# A minibinder against a GspE N-terminal domain

The target was a bacterial protein annotated as containing the N-terminal domain of GspE, a component of type II secretion systems.

Target sequence: MTTIRSHVLFGQFLLSKGFVNREDIFKARILQKETNLKIGQLAKRRGWLTDLEIEKTLIVQEETYEKFGVIAVREKFLLQSQVNELLEEHDDEYIFFGEALVKAGIIKHKELIEQLKDYNKQRVFDAQTEREESEQSRLS

The starting binder had 66 residues: GLSRRERRRFMRRFRRLVREAHERHGKPMPPNNGPFDEWFRAAIYEATPAEAERILVELAEDLVSQ

A model of the two together, with the target as the first chain:
């Protein structure tokens, strides 16, 4: 029986318990990628940025590691108000991995809630145990 | 159920409560869109505004009592 560590991902947790297989994980990740559009893609969908402006912004981002919206405003491709609106849309449309599993019909919503509760509880327990073991070692 | 705007507001309130609890205990800020965020969103997915408010209030009380 595999011990769950605090750094184990939720998909790995579900796999270890037999709730999903690797194909299920793959399907959910693809659904997330297709649904969770990046800020530039959302801006293009609204007609606020051209492909060229997106490409220029990404090139600057690769060199500076700044956020896309910060660069787009500095380069005058977008207004700050437009960036704020895109960020809200991104958050509104965002799906989590577990939600993608439910949407794909792989697990039910009730099962998701229960497994997330167990997962979060185990992560807290494992983190506490690791801390206590470290503290015990120092007190010898 | 909750509208998009209502859900967004509950998620912001939840994230603020979690942040304040971590600051109170001197712990690093949790990552955005982590498993606690996902659990809360799942818990309020089918909730009415009143049910979501109750869930959030109970969580706030639990965090204060720690």
């Amino acid at each position: 029986m595999t011990t769950i560590r605090s750094h184990v991902l939720f998909g790995q947790f579900l796999l270890s318990k037999g709730f999903v297989n690797r194909e299920d994980i793959f399907k959910a990740r693809i659904l997330q990628k297709e649904t969770n559009l990046k800020i530039g893609q959302l801006a293009k969908r609204r007609g606020w940025l051209t492909d060229l402006e997106i490409e220029k912004t990404l090139i600057v981002q690769e060199e500076t590691y700044e956020k896309f919206g910060v660069i787009a405003v500095r380069e005058k491709f977008l207004l700050q108000s437009q960036v704020n609106e895109l960020l809200e849309e991104h958050d509104d449309e965002y799906i989590f991995f577990g939600e993608a599993l439910v949407k794909a019909g792989i697990i039910k919503h009730k099962e998701l809630i229960e497994q997330l509760k167990d997962y979060n509880k185990q992560r807290v327990f494992d983190a506490q145990t690791e801390r206590e073991e470290s503290e015990q070692s120092r007190l010898s | 159920g909750l509208s998009r705007r209502e859900r967004r507001r509950f998620m912001r309130r939840f994230r603020r409560l979690v942040r304040e609890a971590h600051e109170r205990h001197g712990k690093p800020m949790p990552p955005n869109n982590g498993p606690f965020d996902e659990w809360f969103r799942a818990a309020i997915y089918e909730a009415t505004p009143a049910e979501a408010e109750r869930i959030l209030v109970e969580l706030a009380e639990d965090l204060v009592s720690q």

The site comprised target residues Asp92 to Glu99 and a helical face running from His109 to Asn120. The binder met it mainly through its second helix, with Arg8 of its first helix adding a salt bridge to target Asp92. All structures here were computed, and the changes in binding come from a model's assessment of those interfaces, with nothing measured. At each step, binder mutations were made in the best design so far, called the reference.

## Step 1: Phe36Leu and Glu38Asp

Phe36Leu with Glu38Asp left predicted binding about unchanged, and the reference stayed. The binder, however, took a different pose. Phe36 had rested on target Asn120, while Glu38 had lain against Phe96 and Leu116 and hydrogen-bonded to the backbone of Gly98 and Glu99. Now Leu36 met target Ile4, and Asp38 bonded to Gln32 and Tyr94, so the tie says little about either substitution in the original pose.

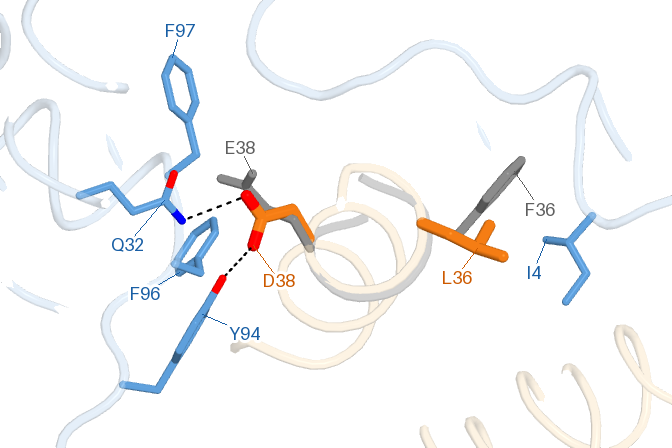
Phe36Leu and Glu38Asp near target Ile4, Gln32 and Tyr94, with the old binder laid onto the new pose, old side chains gray, new ones orange and target residues blue. The close-ups each come from a single predicted structure, whose polar contacts are dashed; only those that persist from model to model count as bonds in the text.

## Step 2: Phe36Trp

Phe36Trp was predicted to be harmful and was dropped. The binder could no longer be placed reliably, perhaps because the larger indole did not fit where the phenyl ring had met target Asn120.

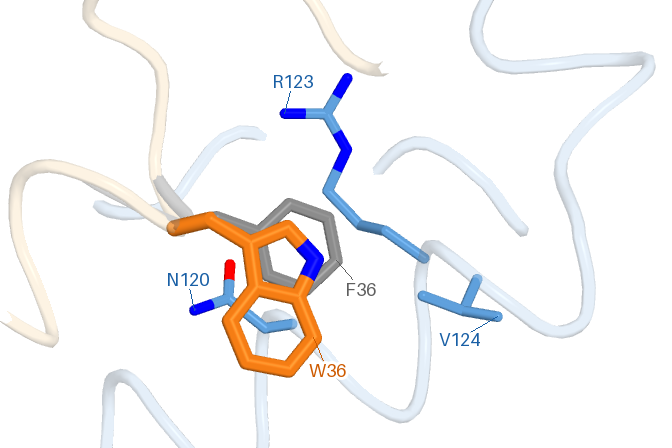
Phe36Trp beside target Asn120, Arg123 and Val124.

## Step 3: Lys27Leu and Trp39Tyr

With Lys27Leu and Trp39Tyr, predicted binding was much stronger, and this design became the reference. Loop residue Lys27 had lacked a stable contact, whereas leucine lay against target Ala127 and Gln128. Tyr39 kept the tryptophan's contacts with Leu116 and Lys117 and added Ile113. Binder His25 also gained a backbone hydrogen bond to target Arg131. Broader nonpolar coverage of the helix plausibly helped, though neither mutation was tested alone.

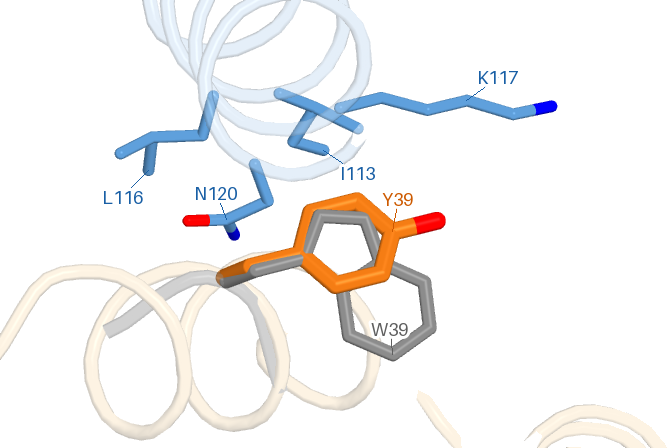
Trp39Tyr beside target Ile113, Leu116 and Lys117.

## Step 4: Arg8Gln and His25Gln

Arg8Gln and His25Gln together were predicted to be harmless but brought no gain, and were not kept. Arg8 had formed salt bridges with target Glu88 and Asp92; neutral glutamine only grazed Asp92, which paired with binder Arg4 instead, possibly compensating. Gln25 preserved the backbone bond to target Arg131 and added a hydrogen bond to Gln128.

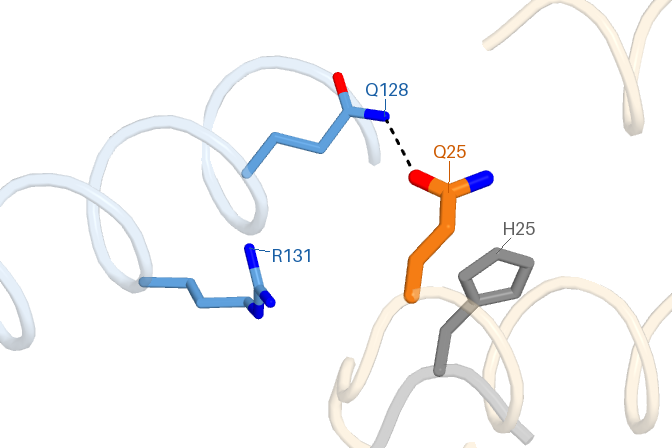
His25Gln beside target Gln128 and Arg131.

## Step 5: Phe36Thr and Glu38Trp

The modelled interface deteriorated with Phe36Thr and Glu38Trp, so both were discarded. Phe36 had covered target Asn120 and Val124, but the small threonine only brushed Asn120 and Arg123. Trp38 lay against Phe10, Phe96 and Leu116 without the glutamate's bonds to the target backbone. Binder His25 and Leu27 lost their contacts too, leaving several possible causes.

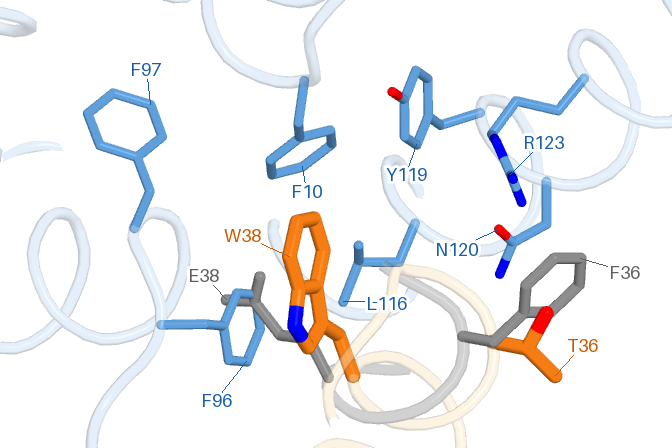
Phe36Thr and Glu38Trp among target Phe10, Phe96, Leu116, Asn120 and Arg123.

## Step 6: Arg7Glu

Arg7Glu made no real difference to predicted affinity, and the reference stood. Arg7 had bonded to both the carboxylate and the backbone of target Asp92, whereas glutamate found no lasting partner. Binder Arg4 took up a salt bridge with Asp92, suggesting that neighbouring arginines could substitute for one another.

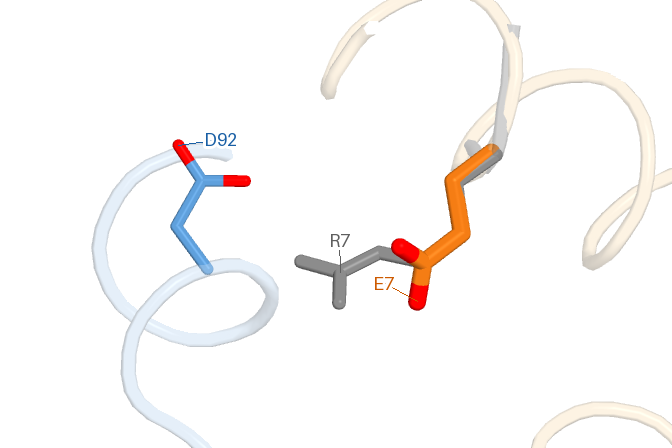
Arg7Glu near target Asp92.

## Step 7: Leu27Tyr and Glu38Met

Predicted affinity was far lower with Leu27Tyr and Glu38Met, which were set aside. Tyr27 hydrogen-bonded to target Gln128 but gave up Ala127, and binder His25 lost its bond to Arg131. Met38 still touched target Phe96 and Leu116, but its thioether did not replace the carboxylate's bonds to the Gly98 and Glu99 backbone. New packing elsewhere evidently did not make up for these losses.

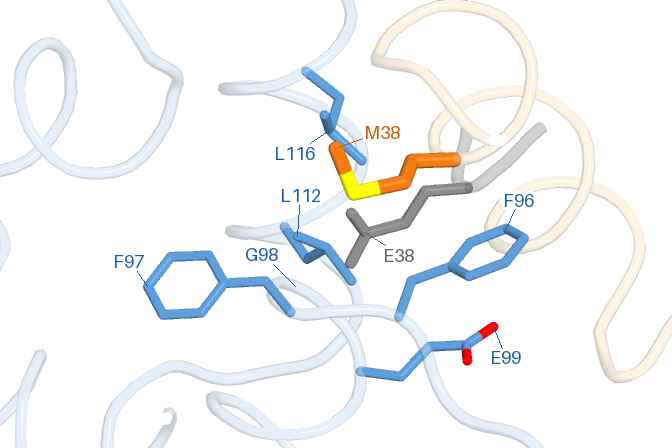
Glu38Met beside target Phe96, Gly98, Glu99 and Leu116.

## Step 8: Glu38Ser and Arg41Asn

Glu38Ser with Arg41Asn was predicted to impair binding severely and was rejected. No dependable pose emerged. Arg41 had bonded to the backbone of target Tyr94, lain on Phe96 and formed a salt bridge with Glu99. Short, neutral side chains at both positions probably could not reproduce this polar network.

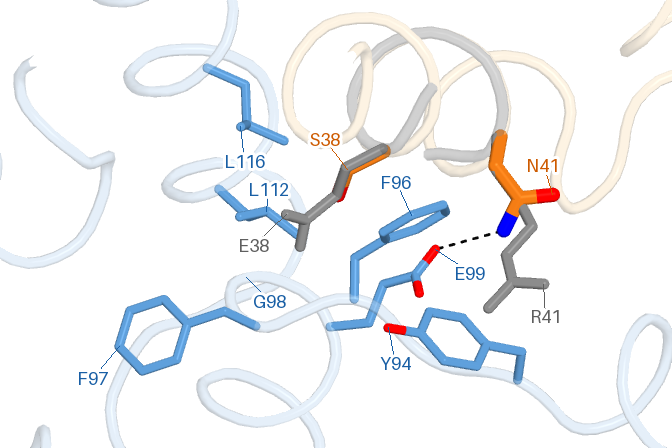
Glu38Ser and Arg41Asn near target Tyr94, Phe96, Gly98 and Glu99.

## Step 9: Pro35His and Glu38Asn

Pro35His and Glu38Asn gave much weaker predicted binding and were not retained. The binder's placement was again uncertain. Pro35 had sat against target Tyr119, with a backbone hydrogen bond to Asn120. Histidine may have crowded that spot, and asparagine lacked the glutamate's reach and charge, but the effects could not be separated.

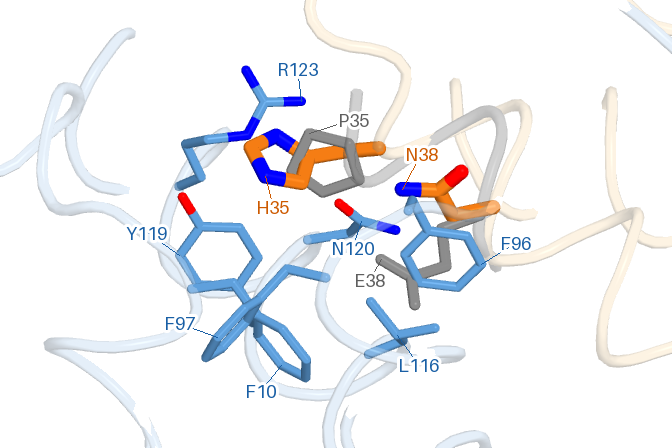
Pro35His and Glu38Asn near target Phe96, Leu116, Tyr119 and Asn120.

## Step 10: Glu38Met and Gln66Leu

Combining Glu38Met with Gln66Leu was predicted to be very harmful, and the reference remained. The terminal leucine settled on target Val124, which glutamine had only skimmed. Met38 again kept the nonpolar contacts and lost the bonds to the target backbone. Since both methionine designs fared badly, that shared loss was the likelier cause.

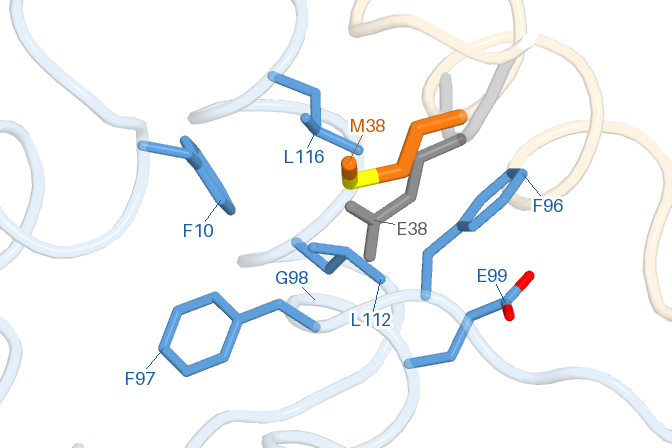
Glu38Met among target Phe96, Gly98, Glu99 and Leu116.

## Step 11: Glu38Thr and Tyr39Asn

The modelled interface deteriorated sharply with Glu38Thr and Tyr39Asn, and neither was kept. No trustworthy pose was found. The pair removed both the carboxylate and the ring that had covered target Ile113, Leu116 and Lys117, presumably leaving too little to seat the second helix.

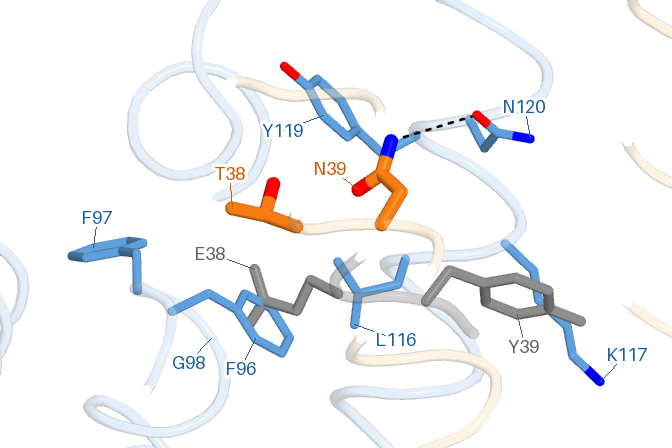
Glu38Thr and Tyr39Asn near target Phe96, Gly98, Leu116 and Lys117.

## Step 12: His22Phe

His22Phe was predicted to improve binding and entered the reference. The histidine, in the first helix, had no consistent target contact, while phenylalanine lightly touched Val124. A nonpolar ring suits valine, but so faint a contact hardly explains the gain by itself.

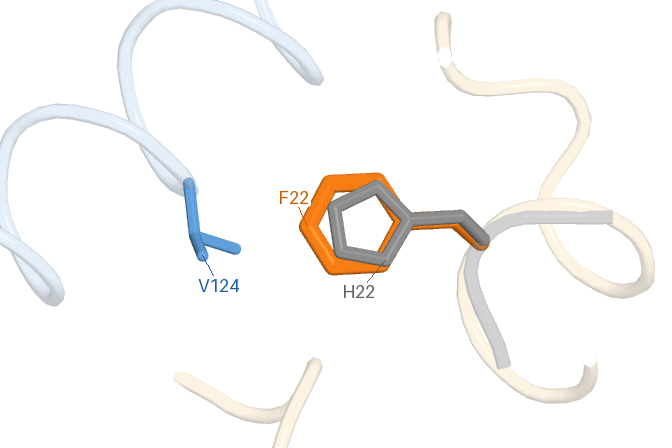
His22Phe near target Val124.

## Step 13: Phe22Trp and Asp37Glu

Predicted binding was far weaker with Phe22Trp and Asp37Glu, so both were dropped. Trp22 lost the light touch on target Val124, and binder Leu27 left Gln128. Glu37 lay against target Phe96 as the aspartate had. The bulkier ring may have disturbed the nearby loop, though these modest changes do not fully explain the decline.

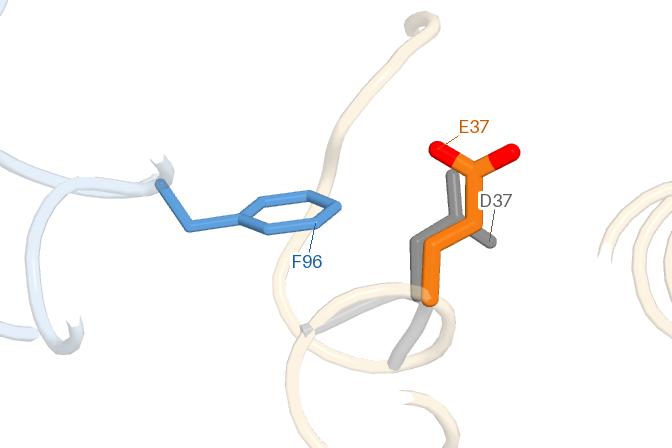
Asp37Glu beside target Phe96.

## Step 14: Gly34Asn

Gly34Asn was predicted to impair binding greatly and was discarded. Both residues made only glancing contact with target Phe96, but binder Leu27 lost its packing on Arg131, as did binder Glu38 on Gly98. Glycine may have allowed a backbone shape needed just before the second helix.

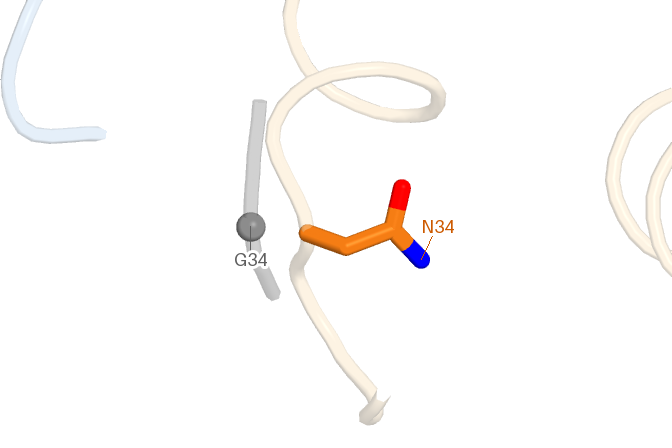
Gly34Asn, with no target residue close enough to be drawn.

## Step 15: Asn33Asp and Tyr45Asn

With Asn33Asp and Tyr45Asn, predicted affinity held level, and the reference was unchanged. Asp33 kept the asparagine's contact with target Tyr94 but lost Phe96. Asn45 still met target His109, suggesting that this contact did not require an aromatic ring.

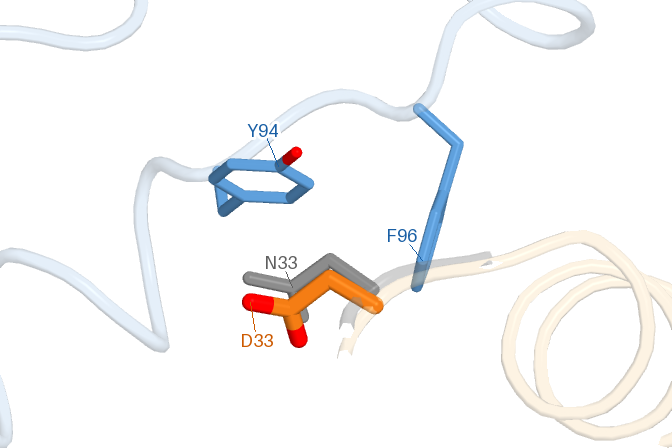
Asn33Asp beside target Tyr94 and Phe96.

## Step 16: Ala42Val and Ala43Ser

Ala42Val and Ala43Ser were predicted to be harmless, with no advantage, and were not adopted. Val42 retained the backbone hydrogen bond to target His109 and added packing against Glu99, His109 and Ile113. Ser43, like alanine, only grazed Ile113. The extra contact thus brought no net gain for the pair.

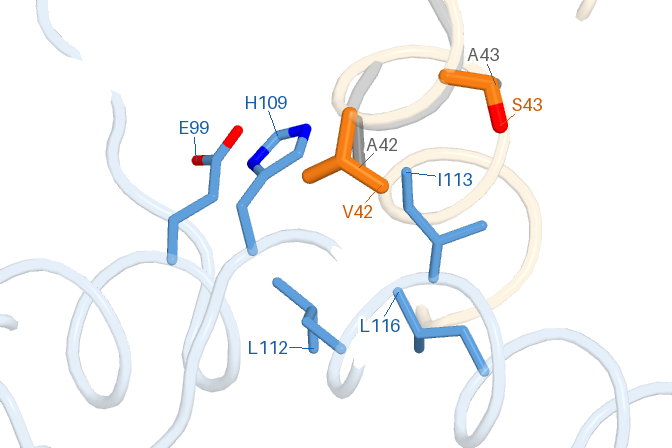
Ala42Val and Ala43Ser near target Glu99, His109 and Ile113.

## Step 17: Pro35Ser and Ser65Thr

The modelled interface improved with Pro35Ser and Ser65Thr, giving a new reference. Ser35 kept the proline's contacts with target Tyr119 and Asn120 and added hydrogen bonds to Asn120 and Arg123, as a small hydroxyl side chain can. Thr65 made a backbone hydrogen bond to target Lys121, where serine had no steady partner. The loop also shifted, with binder Gly26 replacing His25 at target Arg131 and binder Pro28 replacing Leu27 at Ala127. Either mutation could have supplied the gain.

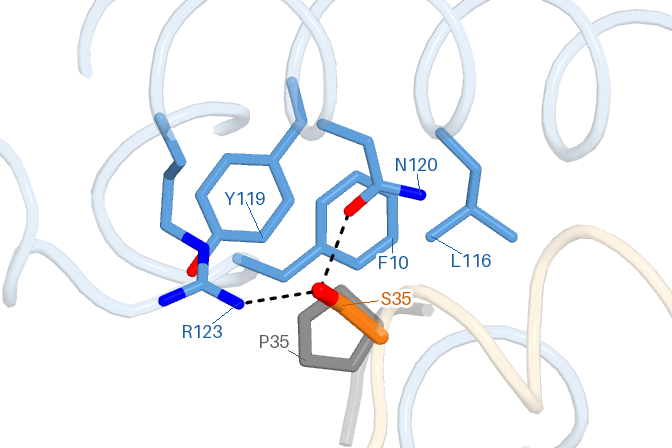
Pro35Ser beside target Tyr119, Asn120 and Arg123.

## Step 18: Glu38Tyr

Glu38Tyr lowered predicted affinity and was not kept. Tyrosine still lay against target Phe96 and Leu116 but lost the bonds to the Gly98 and Glu99 backbone. This lone mutation gave the clearest evidence that packing could not replace the carboxylate, which probably accepted hydrogen bonds from exposed amides near the start of a target helix.

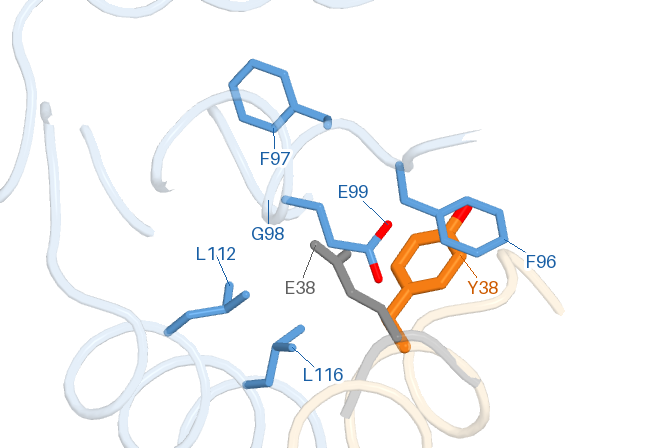
Glu38Tyr beside target Phe96, Gly98, Glu99 and Leu116.

## The resulting design

The best design came from step 17 and carried His22Phe, Lys27Leu, Pro35Ser, Trp39Tyr and Ser65Thr. Its predicted binding was far stronger than the starting binder's, and its interface was modelled with confidence.

Final sequence: GLSRRERRRFMRRFRRLVREAFERHGLPMPPNNGSFDEYFRAAIYEATPAEAERILVELAEDLVTQ

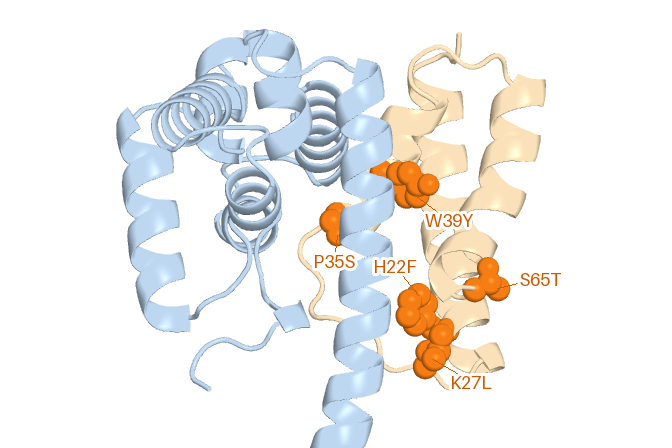
The final complex, with the target pale blue, the binder pale orange and side chains that differ from the start as orange spheres.

## What the target wants

The predictions favored glutamate at binder position 38, lying across target Phe96 and Leu116 and bonding to the backbone of Gly98 and Glu99. Every design replacing it fared worse except the one with aspartate, which took another pose. Around it, the favored interface used Arg41 against target Glu99, Phe36 on Asn120 and Val124, and Tyr39 on Leu116 and Lys117.

Farther along the target helix, the predictions favored nonpolar Phe22 and Leu27 facing Val124 and Gln128, with a small hydrogen-bonding Ser35 and with Thr65, although of these only Phe22 was tested alone. Binder positions 7, 8, 25, 33, 42, 43 and 45 tolerated the changes tried, with Arg4 available to meet target Asp92. The predictions argued against asparagine in place of Gly34, tryptophan at position 36 and possibly 22, and trading the hydrogen bonds of Glu38 for packing alone.